# Reading a minibinder's interface with UPF0102 protein A2365_01075

The binder covers a mixed surface on UPF0102 protein A2365_01075, from the Parcubacteria group: a helix bearing charged and nonpolar side chains, a loop with a tryptophan, and a second loop leading into a strand. All structures here are computed models, and all binding outcomes are predictions drawn from them.

Target: MDGKKKKNNKKLGKIGEEMAEDFLKKKGYDVVDRNFRTKWGEIDLVCRKKDVIIFVEVKTRIGEKFGLPEDAFNKDKMFRLRRNADAYMAFNAKQFSSYKIEGVCIVMDERELDRARRIDHYEDLN

Starting binder: DIIKEMLTSPPYDTDNMTPEEFKEYDRDFRETMKEVIEILKKSGLLGEDNEWYKELEKELKEEEQ

Structure prediction before any mutation:
Amino acid sequence: MDGKKKKNNKKLGKIGEEMAEDFLKKKGYDVVDRNFRTKWGEIDLVCRKKDVIIFVEVKTRIGEKFGLPEDAFNKDKMFRLRRNADAYMAFNAKQFSSYKIEGVCIVMDERELDRARRIDHYEDLN
Amino acid sequence: DIIKEMLTSPPYDTDNMTPEEFKEYDRDFRETMKEVIEILKKSGLLGEDNEWYKELEKELKEEEQ
Repeated sequence: MDGKKKKNNKKLGKIGEEMAEDFLKKKGYDVVDRNFRTKWGEIDLVCRKKDVIIFVEVKTRIGEKFGLPEDAFNKDKMFRLRRNADAYMAFNAKQFSSYKIEGVCIVMDERELDRARRIDHYEDLN
Repeated sequence: DIIKEMLTSPPYDTDNMTPEEFKEYDRDFRETMKEVIEILKKSGLLGEDNEWYKELEKELKEEEQ
């Protein structure tokens, strides 16, 4: 039942993550891990800014018509991300004492799926 | 390293979890993290100023059943 649609979403997701990484680097974030896996899931990007670790969820969407922020960062997704963040913190307990959760939504051009029309950054998703 | 093993293995398939699967996922997380925190405390790896584990520990204790 998976198949074509699932594979296309994976490719689009990887492109979006690369765009999000470049975007965050330009804003002064240091990207320290990508696609970090824990027992309870996966973290798209792990960033650092000074003494604060920042876990970033990346969502890629096509065009403006379907874009609602709550679709990108719903409650269940955020709950799982917080669990994975806690696992990462335990793994690195000596280095970091607090974290933030942020989101990046890459809005892709409807005509060119490798071009971002807009990048939205949500800095308060805790 | 035992903490690394506890935090990474065996992975859950988080896609399309049923409510029953999610319940076990969360139970396992809570029990695992209680153990990991205790190990970190006993080994001296958590500083007194570490805000993360204090908040997590409070959350874990507030969960009944």

The 65-residue binder has three helices. The first meets target K39, W40 and F91, the second runs from W40 along the target helix (F79 to F91), and the third reaches R83, D86 and S97. Each variant alters the current lead, initially the starting binder, and is compared with it.

## 1. What does F29→L/R30→G do?

Binder F29 packs against target W40, R83 and D86, while R30 sits near the like-charged R83.

Result: The variant is expected to be a weaker binder. L29 keeps W40 and R83 but loses D86, and G30 makes no steady contact. A smaller side chain and a helix-loosening glycine may outweigh any relief from repulsion.

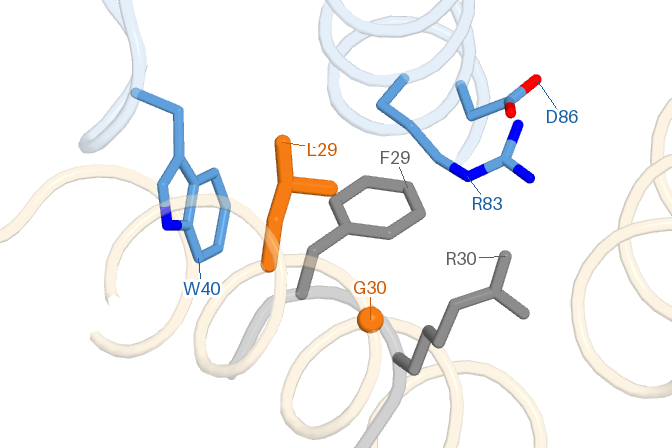
F29→L/R30→G beside target W40, R83 and D86, with old side chains gray, new ones orange and target residues blue. The close-ups each come from a single predicted structure, whose polar contacts are dashed; the text goes by what most predictions agree on, which may be fewer bonds.

## 2. How does P11→K/M33→Q fare?

Binder P11 grazes target K39, and M33 lightly touches D86 and A90.

Result: A much weaker binder is expected, and the model cannot place it reliably. Lysine might repel K39, or glutamine might disturb nonpolar packing, but no contacts are available to check.

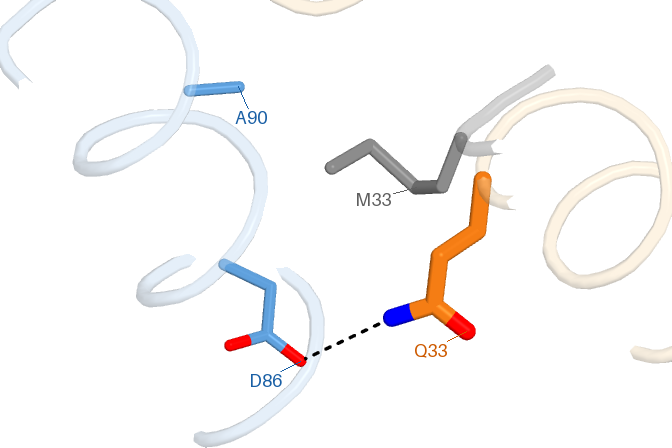
M33→Q with target D86 and A90.

## 3. What follows from M17→L/E59→V?

Binder M17 brushes target R80. E59 forms a salt bridge with target R83, though it also lies near the negative D86.

Result: This variant is expected to bind far more weakly, and its position on the target is uncertain. Valine cannot form the bridge and suits helices poorly, though M17→L may contribute too.

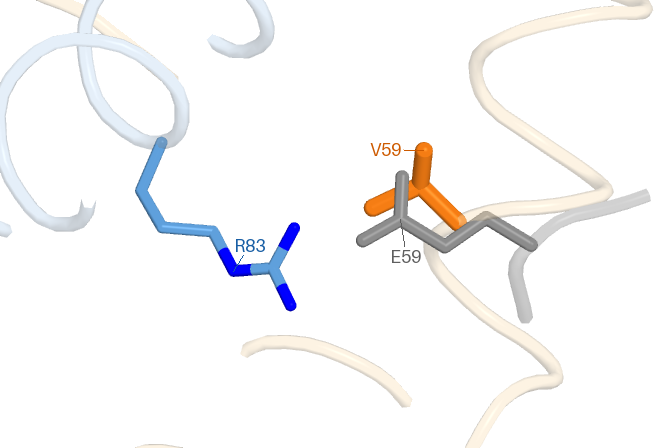
E59→V near target R83, with the variant laid onto the earlier design's pose.

## 4. What about L45→Q/N50→A?

In a binder loop, L45 rests on target K94. N50 hydrogen-bonds to the backbone of target A93 and F96 and packs against S97.

Result: The pair is expected to make a stronger binder and becomes the current lead. Both new residues touch the target only lightly. Elsewhere, binder T8 gains target F91, and E59 is no longer close to D86. The loop may let the helices settle better, but the local contacts don't explain the gain.

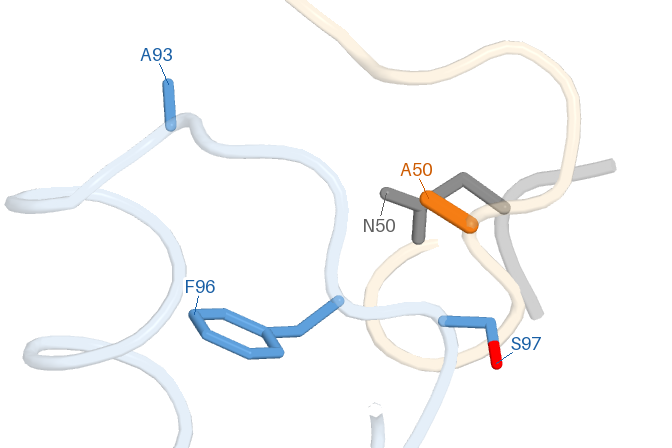
N50→A with target A93, F96 and S97.

## 5. How does K4→V/F29→M compare?

Binder K4 lies against target F91, and F29 against W40 and R83.

Result: Expect a much weaker binder. M29 keeps both partners, but V4 has no steady contact. The first helix appears to slip, with binder M6 taking over L7's contacts to target K39 and W40. Either substitution could be responsible.

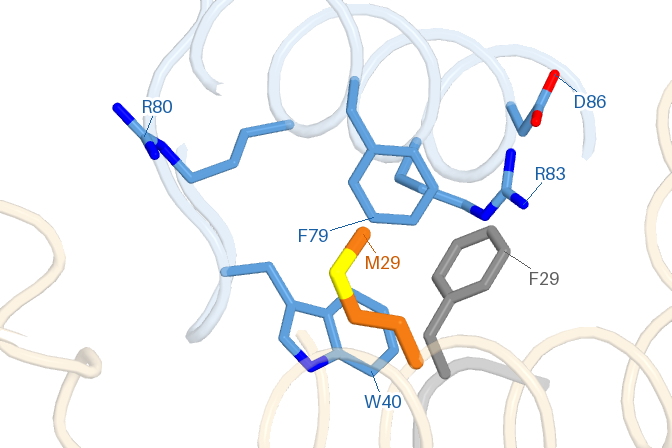
F29→M among target W40, F79, R80, R83 and D86.

## 6. What does I37→L do?

Binder I37, in the second helix, makes no lasting contact with the target.

Result: Predicted binding is about the same, so the lead stays. L37 also sits off the interface, where a similar nonpolar side chain probably serves equally well.

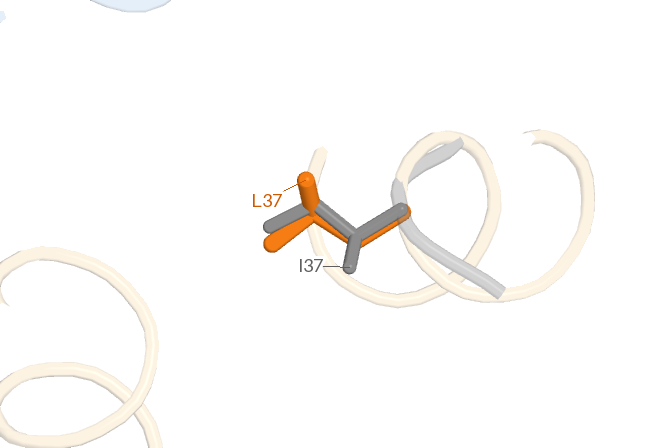
I37→L, with no target residue close enough to draw.

## 7. What happens with P11→G?

Binder P11 sits in a loop, just within reach of target K39.

Result: The variant is expected to bind about as well as the lead, which is kept. G11 also grazes K39, suggesting that proline's rigid ring is dispensable here.

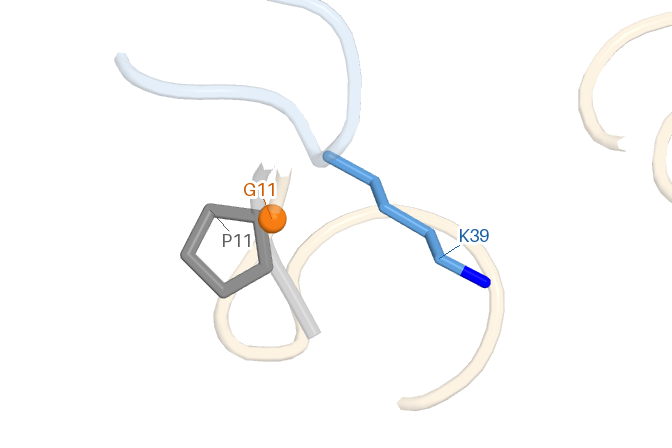
P11→G next to target K39.

## 8. How does F22→L/L56→F fare?

Binder F22 packs against target F79, and L56 against D86.

Result: A weaker binder is expected. L22 loses F79 and only brushes R80, F56 hardly reaches D86, and binder E59 loses its bridge to R83. Leucine may be too small at one site, or phenylalanine too bulky at the other.

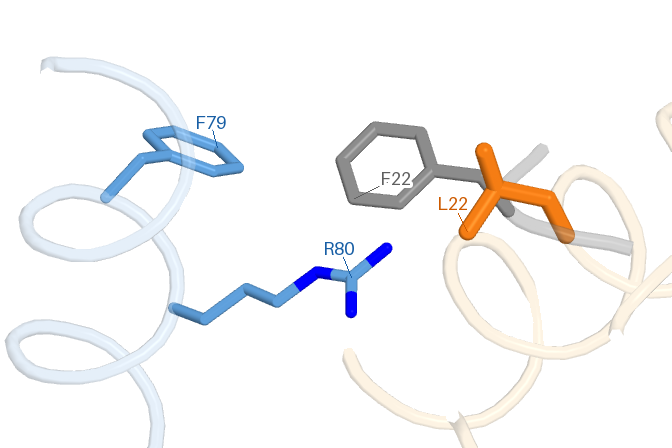
F22→L with target F79 and R80.

## 9. What comes of Y12→L/F29→M?

Binder Y12 packs against target K39 and W40 and shares a backbone hydrogen bond with K39. F29 contacts W40 and R83.

Result: This is expected to be a far weaker binder. L12 keeps the backbone bond but loses the packing, while M29 retains its partners. Removing two aromatic rings around W40 probably loosens the fit, though their shares of the loss are unknown.

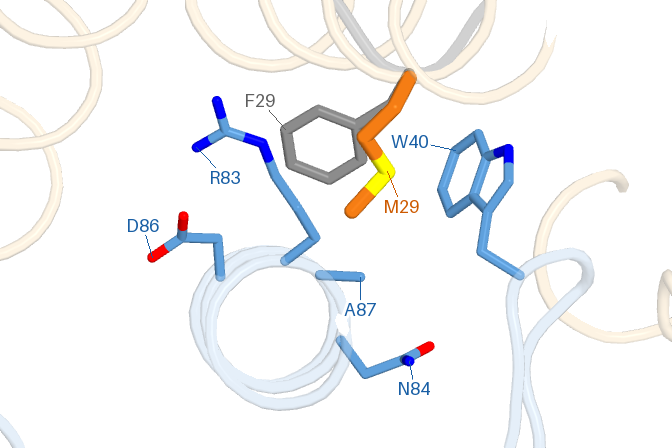
F29→M among target W40, R83, N84, D86 and A87.

## 10. What about K4→L/T8→S?

Binder K4 and T8, a helical turn apart, both touch target F91.

Result: Expected binding is essentially unchanged, and neither substitution is kept. L4 still packs against F91, while S8 only skims target T38 and K39. Leucine can apparently stand in for lysine's hydrocarbon stem.

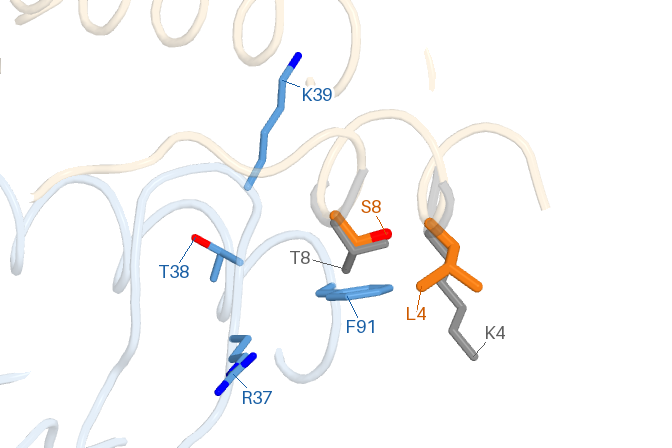
K4→L/T8→S with target R37, T38, K39 and F91.

## 11. What does D26→E do?

Binder D26 forms a salt bridge with target R83.

Result: The variant is expected to be a comparable binder, leaving the lead in place. E26 preserves the bridge and adds packing against target F79. Either acid seems able to serve.

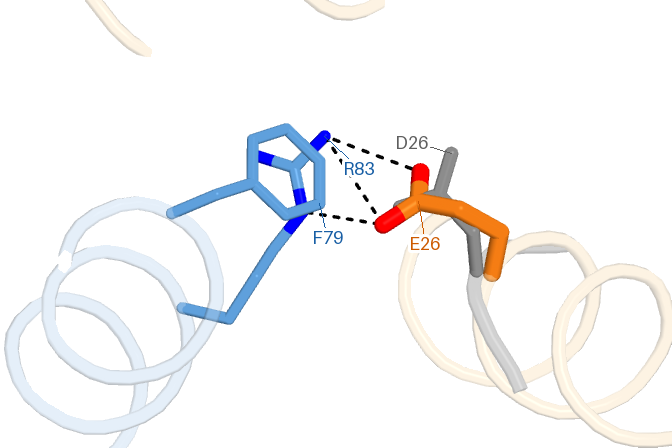
D26→E with target F79 and R83.

## 12. How does F29→L fare alone?

Binder F29 packs against target W40 and R83.

Result: Leucine is expected to give a weaker binder. It touches the same residues, but binder F22 loses target F79. The substitution is costly by itself, probably because a broad, flat ring fits against tryptophan and arginine better than a branched chain does.

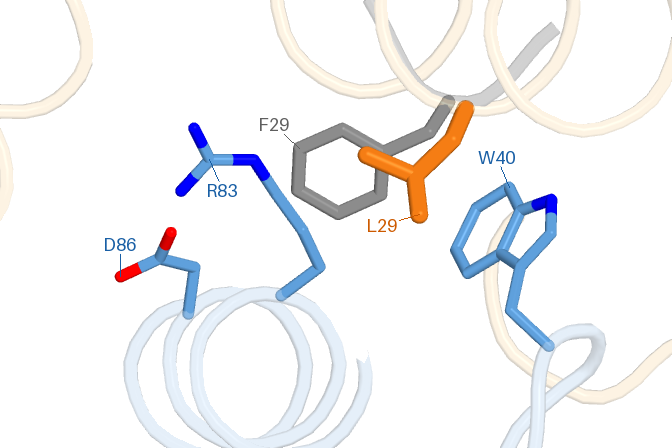
F29→L with target W40, R83 and D86.

## 13. What happens with Y25→W?

Binder Y25 hydrogen-bonds to the backbone of target W40 and packs against W40 and R80.

Result: A stronger binder is expected, and it takes over as the current lead. W25 keeps those contacts and adds target F79 and R83, while binder T14 gains a backbone hydrogen bond with R80. The larger ring likely fills more of the site while still offering a hydrogen-bond donor.

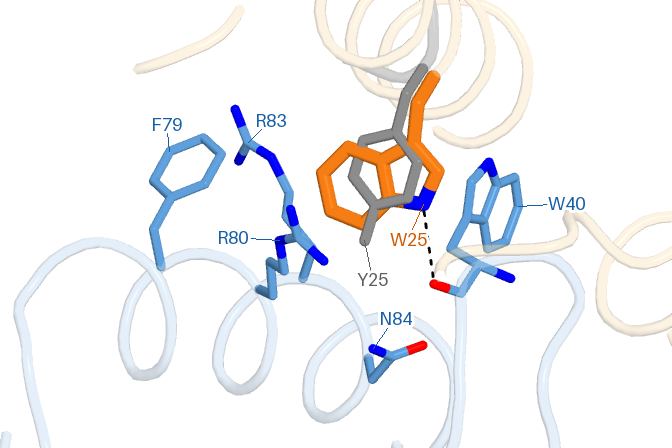
Y25→W among target W40, F79, R80, R83 and N84.

## 14. What follows from E59→V/E63→T?

Binder E59 forms a salt bridge with target R83, which E63 only just touches.

Result: The variant is expected to bind much more weakly, and its pose shifts. V59 packs against target D86, T63 has no steady partner, and binder Y12 leaves W40. Both variants containing E59→V fare badly, suggesting that the bridge helps position the binder, though neither isolates it.

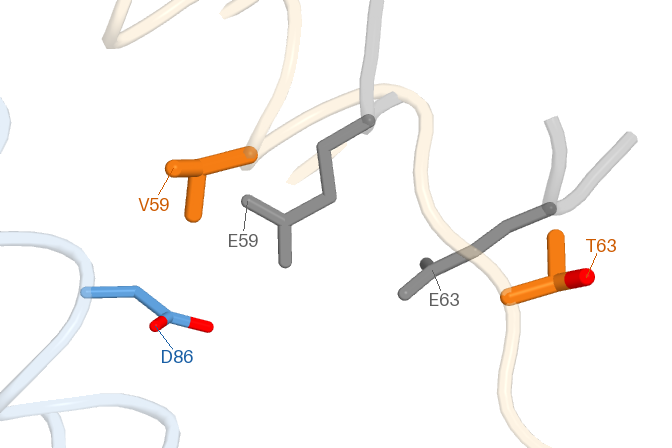
E59→V/E63→T near target D86, with the old binder laid onto the new pose.

## 15. How does L7→K/F29→L compare?

Binder L7 packs against target W40, A87, A90 and F91 and makes a backbone hydrogen bond with K39. F29 touches W40 and R83.

Result: The prediction is a weaker binder. L29 keeps its partners, but K7 has none, and binder M6 now bonds to K39. Lysine probably suits this nonpolar patch poorly, yet F29→L was already unfavorable alone.

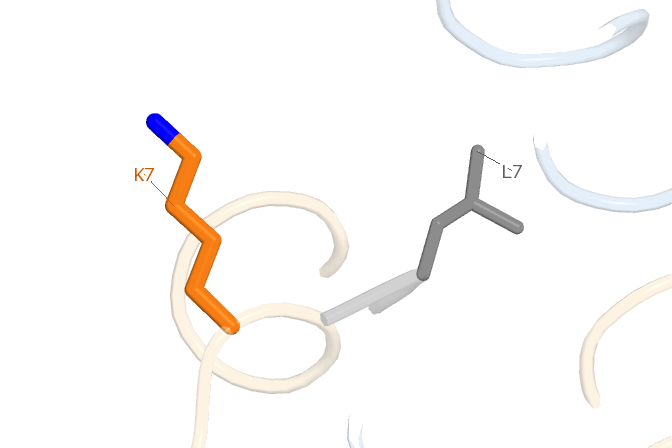
L7→K, with the old binder laid onto the new pose and no target residue close enough to draw.

## 16. What does R30→Y/L40→Q do?

Binder R30 lies near the positive target R83, and L40 packs against A90 and A93.

Result: A far weaker binder is expected. Y30 makes no steady contact, and Q40 trades its packing for a hydrogen bond to the A90 backbone. That bond may be poor compensation for nonpolar contact, although Y30 could share the blame.

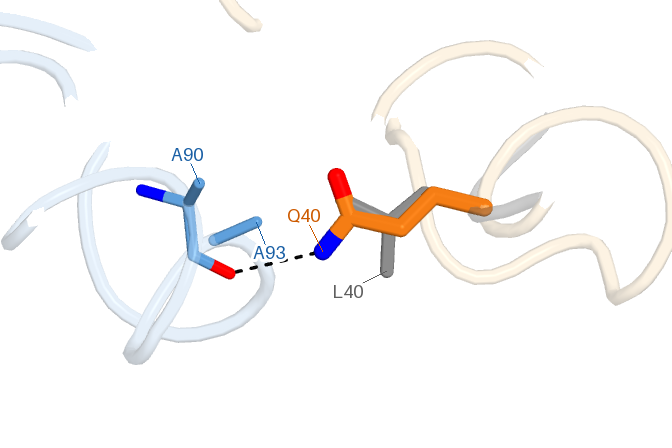
L40→Q with target A90 and A93.

## 17. What about A50→Q/E51→K?

Binder A50 grazes target S97, and E51 shares a backbone hydrogen bond with it.

Result: The variant is expected to be a stronger binder and becomes the lead. Q50 hydrogen-bonds to the backbone of target F96 and packs against S97, while K51 keeps and extends the bonding to S97. Binder G44 and D49 gain backbone hydrogen bonds with target K94 and S97, respectively. This network probably secures the loop, though neither substitution can be credited alone.

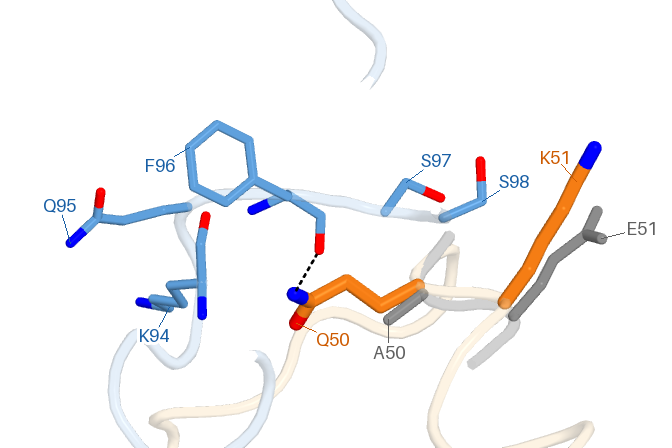
A50→Q/E51→K beside target K94, Q95, F96, S97 and S98.

## What the target wants

The best design is variant 17, which differs from the start by Y25→W/L45→Q/N50→Q/E51→K. It is expected to be a far stronger binder than the starting design, and its interface is modeled with confidence.

Final binder: DIIKEMLTSPPYDTDNMTPEEFKEWDRDFRETMKEVIEILKKSGQLGEDQKWYKELEKELKEEEQ

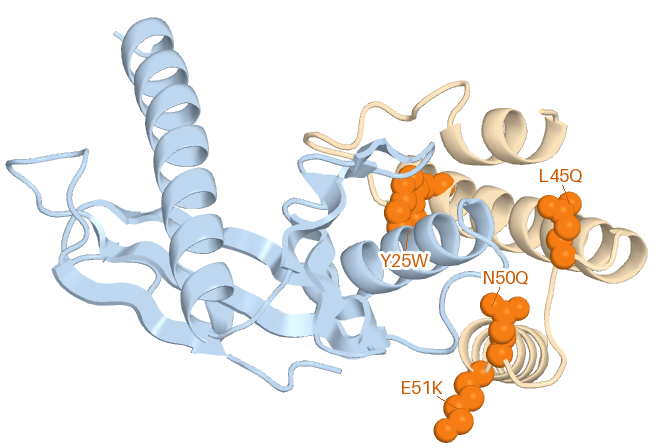
The final complex, with the target pale blue, the binder pale orange and side chains that differ from the start as orange spheres.

The predictions favor aromatic rings around target W40, F79, R80 and R83. Single substitutions support tryptophan over tyrosine at binder position 25 and phenylalanine over leucine at 29. Paired ones suggest keeping Y12 and F22.

Target R83 is met by acids at binder positions 26, 59 and 63, with aspartate or glutamate acceptable at 26. The nonpolar face around target A90 appears to suit binder L7, M33, L40 and W52. Along target K94 to S97, the models favor hydrogen bonding, with binder Q50 and K51 together.

On mostly paired evidence, the predictions argue against removing the rings around target W40, putting valine at binder position 59, or placing polar side chains at 7, 33 and 40.